Reading a minibinder's interface with ribosomal protein uL22c

We begin with a three-helix minibinder of 72 residues, set against a largely helical face of its target, the large ribosomal subunit protein uL22c.

The target sequence: MKTSTNKPNEEVRAFAKNIRMSAHKVRRVMDQIRGRPYAQAYILLKFLPYKACYPIFQLLNSAAANAKNNMSFKKELFVSRAEVNEATSSKRFHFRAKGRSFCIRKQTCHITIVLKQLPEQ

The starting design: SAEMAREMRARARRLVERVQAGEEEVSLSTAKPLTRSTILDLLADDEDDDAEEKERLRLFLMAFEELVAEAQ

Backbone model:
Amino acid sequence: MKTSTNKPNEEVRAFAKNIRMSAHKVRRVMDQIRGRPYAQAYILLKFLPYKACYPIFQLLNSAAANAKNNMSFKKELFVSRAEVNEATSSKRFHFRAKGRSFCIRKQTCHITIVLKQLPEQ
Amino acid sequence: SAEMAREMRARARRLVERVQAGEEEVSLSTAKPLTRSTILDLLADDEDDDAEEKERLRLFLMAFEELVAEAQ
Repeated sequence: MKTSTNKPNEEVRAFAKNIRMSAHKVRRVMDQIRGRPYAQAYILLKFLPYKACYPIFQLLNSAAANAKNNMSFKKELFVSRAEVNEATSSKRFHFRAKGRSFCIRKQTCHITIVLKQLPEQ
Repeated sequence: SAEMAREMRARARRLVERVQAGEEEVSLSTAKPLTRSTILDLLADDEDDDAEEKERLRLFLMAFEELVAEAQ
């Protein structure tokens, strides 16, 4: 998990790779939190029924902790970016003379969350 | 399954508690509030969901609606 706080606009990024689920299912949840205040995203990720909520929730909390260290906790944070990218993976089909396929798809993805301070004054 | 139903009800209960607290504190935030209707708008079936995912969502929504009604 990597985070970056070098942006002059008080932006914090967190990245997680090799999440063991399809990008589509993760993106569904990411789309729901994009643009929301941190407090709302926190509640949604913690309690919504989707399995994808857990890895996203862990990443959000990591980004928020770094933001507190670097932004002095002055203003409300919001999710400015929430992106999902498919990881490179190969499909393998193992066909046996027994007439069944053994292939199990290894669907993985990478997720990125960016937090910014709300510009409210 | 009964285990899944218990899990979804527990999650729904916690969300209901936060929705009620948020509705009482709406004047303290300029963000869109988390209300029953807002939560329902976020939740939708997806044709690509398998049966387990659809059942999880169904159980969650059923518990959520029941618990919201009890809380009001």

Every structure and every effect on binding here comes from computer prediction, not from measurement.

From the binder's first helix, Arg11 and Arg14 rest on target Phe47, and Arg18 on target Ile43. From the second, Leu34 meets target Gln40 and Leu44, Leu42 meets target Gln32, and Leu43 meets target Pro49 and Tyr50. Acidic binder residues in and after the next loop reach target His24, Lys25 and Arg28, while Phe60 in the third helix covers target Pro49.

Each step makes one mutation in the best binder so far, which we call the baseline. Only improvements are carried forward.

Q: Binder Ala51, at the start of the third helix, has no lasting contact with the target. Can you tell me whether A51P improves or worsens predicted binding?

A: It improves it, and A51P joins the baseline. Proline makes no lasting contact either, though binder Leu42 gains target Tyr50 and binder Glu53 loses its salt bridge to target Lys25. Proline often suits the start of a helix, so it may steady the backbone.

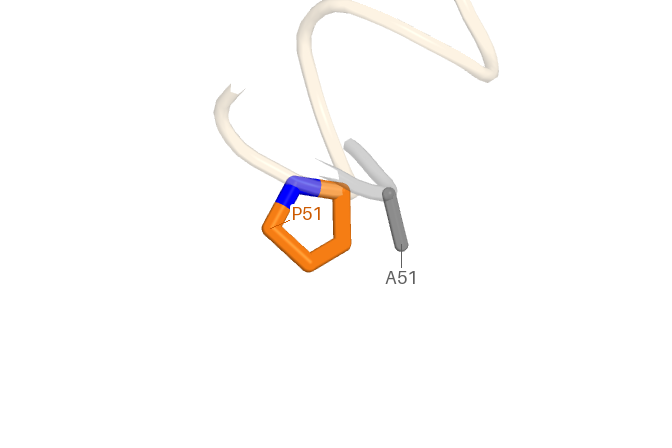
A51P, with the old side chain gray and the new one orange; target residues, blue in close-ups, are too distant to appear here. Throughout, dashed lines are the polar contacts of just the one model drawn; the text counts only contacts that most of the models share.

Q: Binder Leu57, in the third helix, lies against target Tyr50. With L57Y, would the binder be expected to hold on more firmly?

A: No, less firmly. Tyrosine touches target Pro49 as well as Tyr50, and the bridge to target Lys25 returns, but binder Asp50 and Glu53 lose their links to target Lys51. The larger ring may disturb that polar patch.

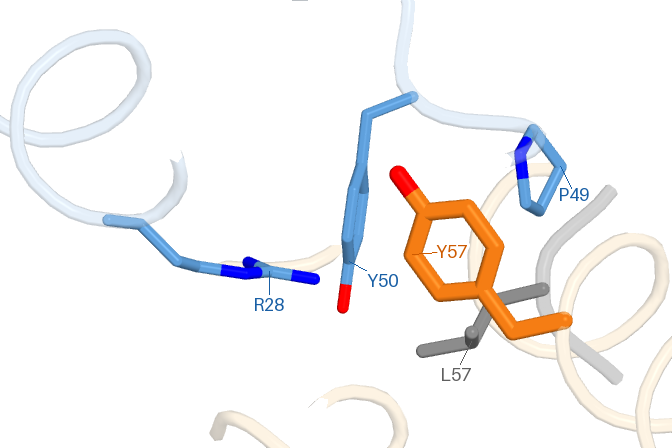
L57Y beside target Arg28, Pro49 and Tyr50.

Q: Binder Leu42, in the second helix, now sits against target Gln32, Leu48 and Tyr50. Hypothetically, would L42S make binding worse or better?

A: Far worse, by prediction, and the binder can no longer be placed reliably. Serine is probably too small and polar to cover this largely hydrophobic spot.

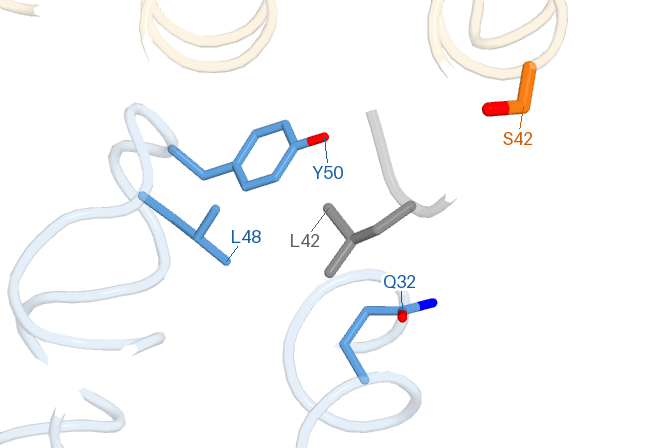
L42S laid onto the earlier design's pose, with target Gln32, Leu48 and Tyr50.

Q: Binder Phe60 covers target Pro49. Would F60I be a step backward?

A: Yes, predicted binding worsens sharply, and no dependable arrangement emerges. Aromatic rings stack well on proline, so the flat face may matter more than greasiness alone.

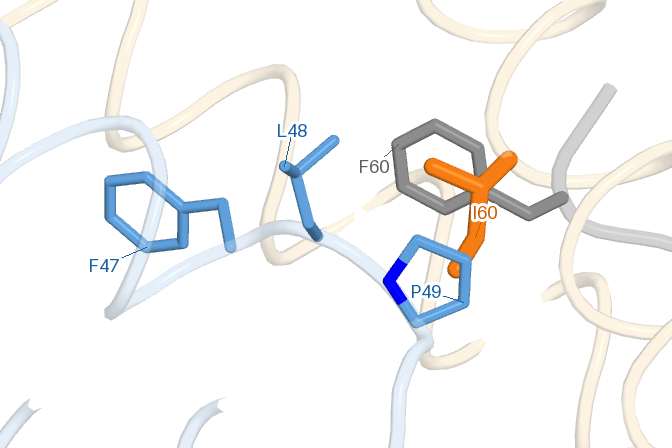
F60I laid onto the earlier design's pose, with target Phe47, Leu48 and Pro49.

Q: Binder Leu34, in the second helix, touches target Gln40 and Leu44. Is binding preserved in the L34R variant?

A: No, it is predicted to fall steeply, leaving the binder's position uncertain. A long, positive side chain may be unwelcome between target Leu44 and the equally positive Arg36.

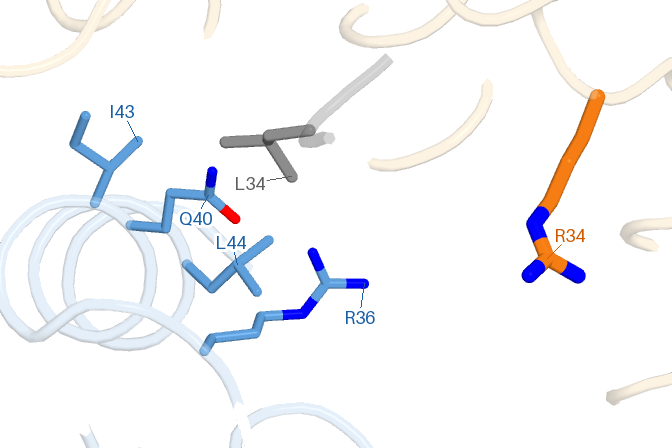
L34R laid onto the earlier design's pose, with target Arg36, Gln40, Ile43 and Leu44.

Q: Return to binder Leu42, against target Gln32, Leu48 and Tyr50. Does L42R improve or worsen predicted binding?

A: It worsens it greatly, with no trustworthy placement. Since both a small polar residue and a long charged one fail, the site appears to want hydrophobic packing.

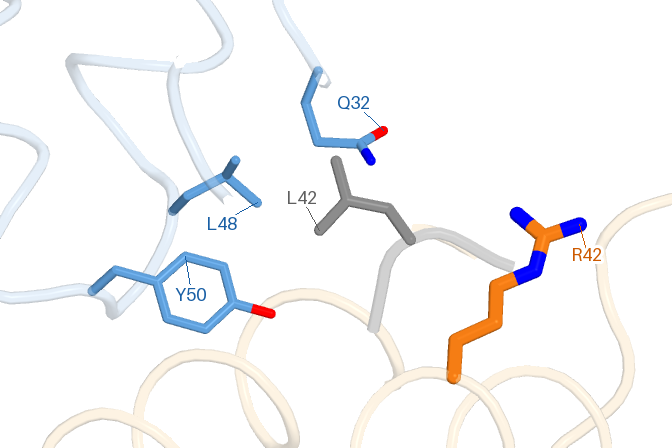
L42R laid onto the earlier design's pose, with target Gln32, Leu48 and Tyr50.

Q: Next door, binder Leu43 leans on target Pro49 and Tyr50. Would L43V give a firmer hold?

A: No, the computed hold is much weaker. Valine keeps no regular contact, and binder Arg56 loses its hydrogen bond to the backbone of target Pro49, although the first helix gains contacts with target Ile43 and Phe47. Valine may be too short to fit as leucine does.

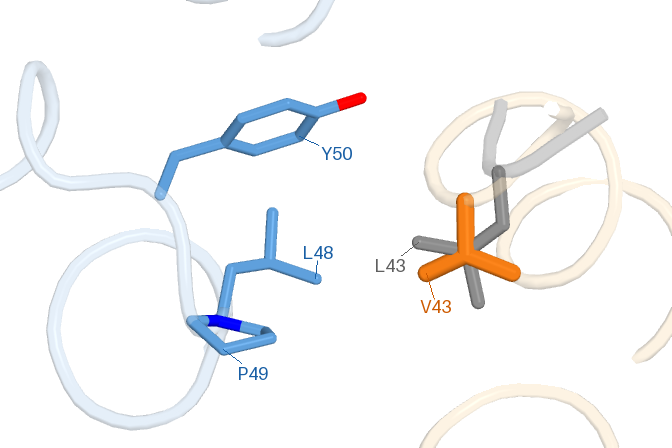
L43V with target Leu48, Pro49 and Tyr50.

Q: Binder Thr38, in the second helix, only grazes target Arg36. Would T38E make this binder worse or better?

A: Much worse in the prediction, with no convincing bound arrangement. You might hope for a salt bridge, and the faint original contact does not explain the loss. Perhaps glutamate brings its charge too near the hydrophobic surface.

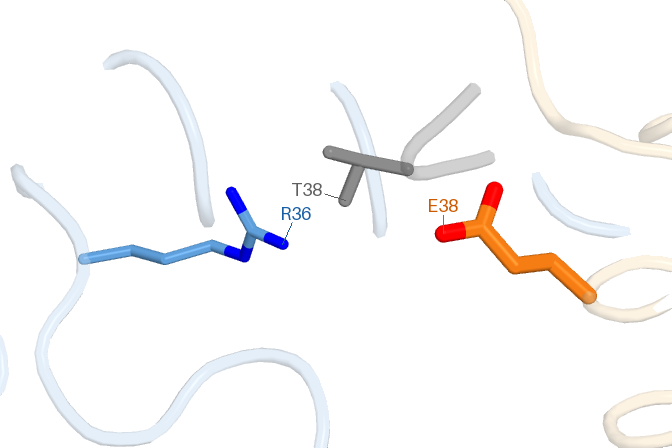
T38E laid onto the earlier design's pose, with target Arg36.

Q: Binder Glu24, in the first loop, has no consistent partner on the target. Would E24I set the binder back?

A: Yes, modelled binding worsens greatly. Isoleucine reaches target Gln40 and Ile43, but the binder shifts, and its Leu34 leaves target Gln40 and Leu44. The new contact seems to come at the expense of the existing fit.

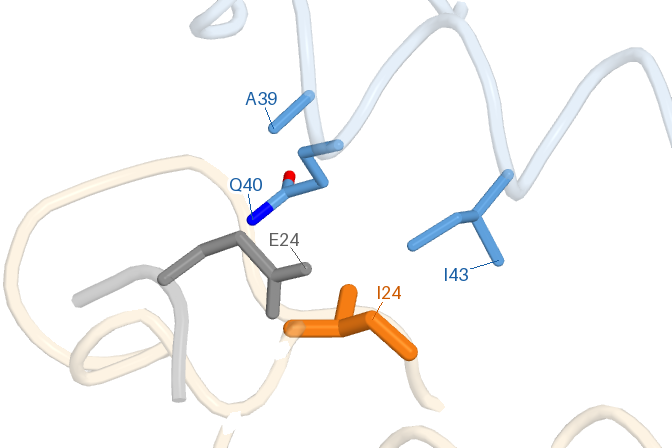
E24I with target Ala39, Gln40 and Ile43.

Q: Binder Asp50, in the second loop, forms a salt bridge with target Lys51. Is binding preserved with D50Y?

A: No, predicted binding is much reduced, and the docking becomes uncertain. Tyrosine removes a negative charge beside a basic patch and adds bulk, and either could be responsible.

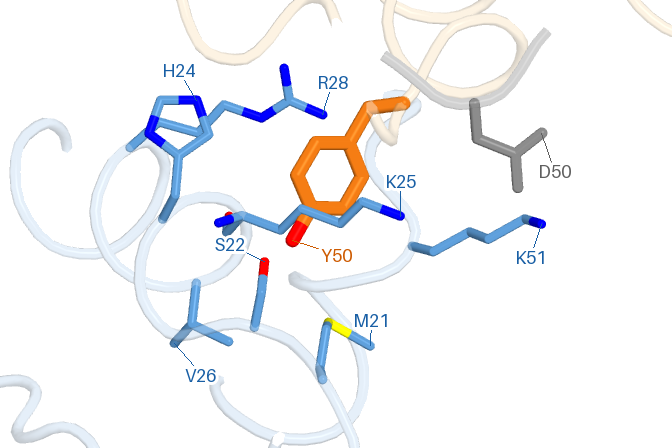
D50Y laid onto the earlier design's pose, with target residues including His24, Lys25, Arg28 and Lys51.

Q: Binder Ile39, in the second helix, just brushes target Leu44. Can you tell whether I39E helps or hurts?

A: It hurts predicted binding. Glutamate finds no stable partner and the binder moves, its Leu15 and Val26 gaining contacts while its Arg18 and Ala31 lose theirs. A charge probably sits poorly so near target Leu44.

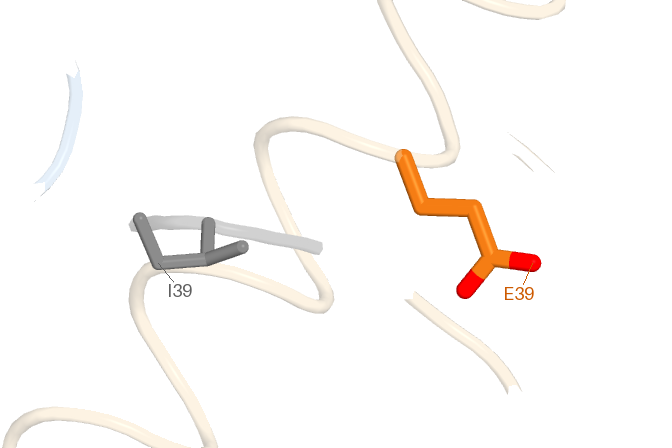
I39E, with the old binder laid onto the new pose and no target residue near enough to draw.

Q: Consider binder Leu43 again, on target Pro49 and Tyr50. Would L43W be expected to grip more firmly?

A: No, far less firmly. Tryptophan makes no sustained contact, the binder shifts, and its Arg56 again loses the backbone of target Pro49. With smaller and larger hydrophobic residues both failing, shape seems to matter here.

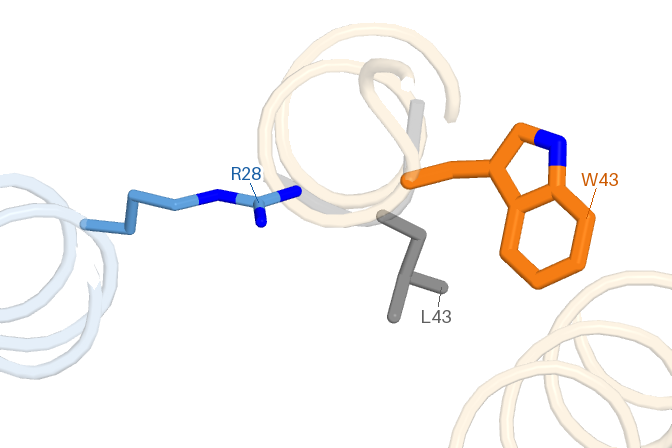
L43W, with the old binder laid onto the new pose and target Arg28 drawn.

Q: Binder Glu47, in the second loop, lightly touches target His24. Hypothetically, is E47D worse or better?

A: Better, by prediction, so E47D joins A51P in the baseline. Aspartate skims target His24 and Arg28, and binder Leu15 gains target Phe47. The shorter acid may sit better by the basic patch, though such light contacts explain little.

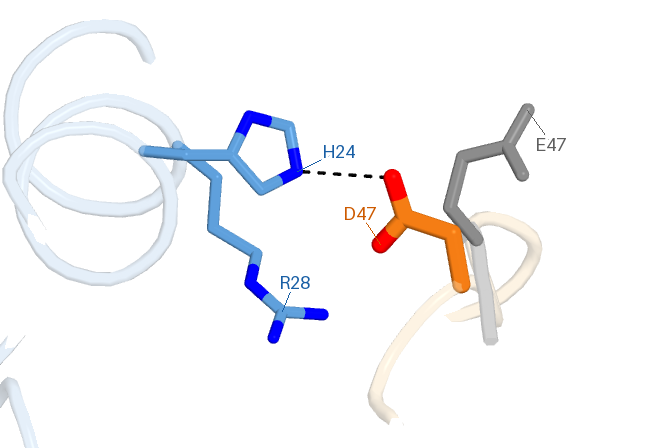
E47D with target His24 and Arg28.

Q: Binder Glu52, in the third helix, lies along target Lys51 and forms a salt bridge with it. Would E52D be a step backward?

A: No, the prediction is more like standing still, and the baseline keeps Glu52. Aspartate loses the packing but retains the bridge, suggesting that length matters little here.

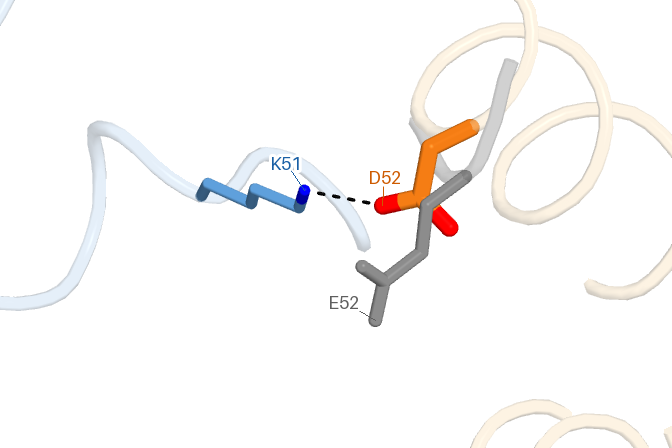
E52D with target Lys51.

Q: Binder Thr35, in the second helix, makes no persistent contact with the target. Is binding preserved in the T35F variant?

A: Preserved and greatly improved, as computed, and T35F enters the baseline. The ring nestles among target Ile43, Leu44, Phe47 and Leu48. The binder shifts, its Arg11 gaining target Pro49 and a hydrogen bond to the backbone of target Phe47, while its Arg14, Arg18 and Ala31 give up earlier contacts. Burying this hydrophobic patch is the likely source of the gain.

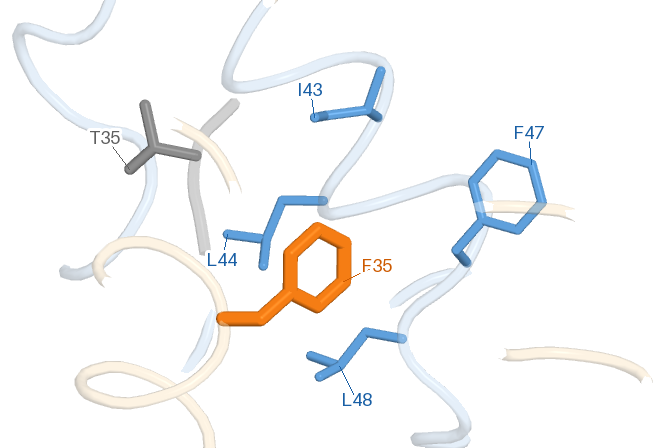
T35F, with the old binder laid onto the new pose, among target Ile43, Leu44, Phe47 and Leu48.

Q: Binder Leu34 now touches target Arg36, Gln40 and Leu44. Does L34T improve or worsen predicted binding?

A: Neither; it looks neutral, and Leu34 stays. Threonine keeps only target Leu44, while binder Asp46 gains a hydrogen bond to target His24. This position may tolerate a small neutral residue better than a long positive one, although arginine was tried on an earlier baseline.

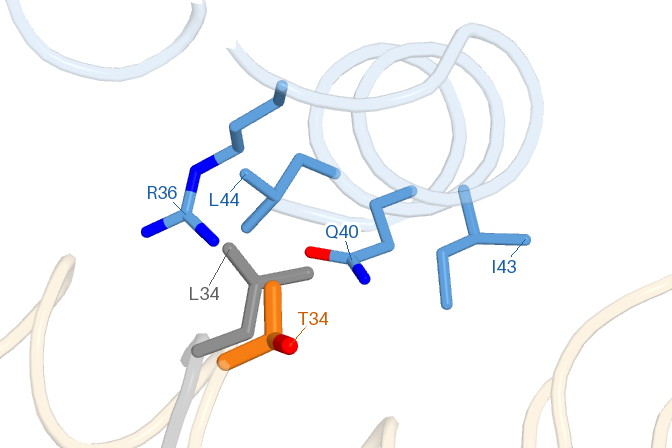
L34T with target Arg36, Gln40, Ile43 and Leu44.

The best design carries A51P, E47D and T35F. It is predicted to bind far better than the start, with a confidently modelled interface.

Its sequence: SAEMAREMRARARRLVERVQAGEEEVSLSTAKPLFRSTILDLLADDDDDDPEEKERLRLFLMAFEELVAEAQ

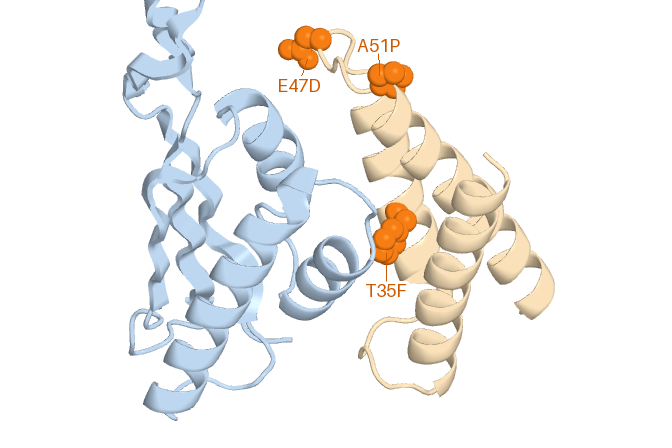
The whole final complex, with the target pale blue, the binder pale orange and the side chains changed by A51P, E47D and T35F as orange spheres.

So what does this target want? The predictions favor hydrophobic cover over its Ile43, Leu44, Phe47, Leu48, Pro49 and Tyr50. On the binder, that means aromatic rings at 35 and 60, leucines at 42 and 57, and isoleucine at 39, with Arg11 hydrogen bonding to the target backbone alongside. Leucine is also favored at binder position 43, although it has no steady contact in the final complex.

Near target His24, Lys25, Arg28 and Lys51, the predictions favor an acidic binder loop, with aspartate at 47 and 50, followed by proline at 51. They disfavor arginine at binder positions 34 and 42, serine at 42, glutamate at 38 and 39, and isoleucine at 24, which adds a peripheral contact but displaces the existing fit.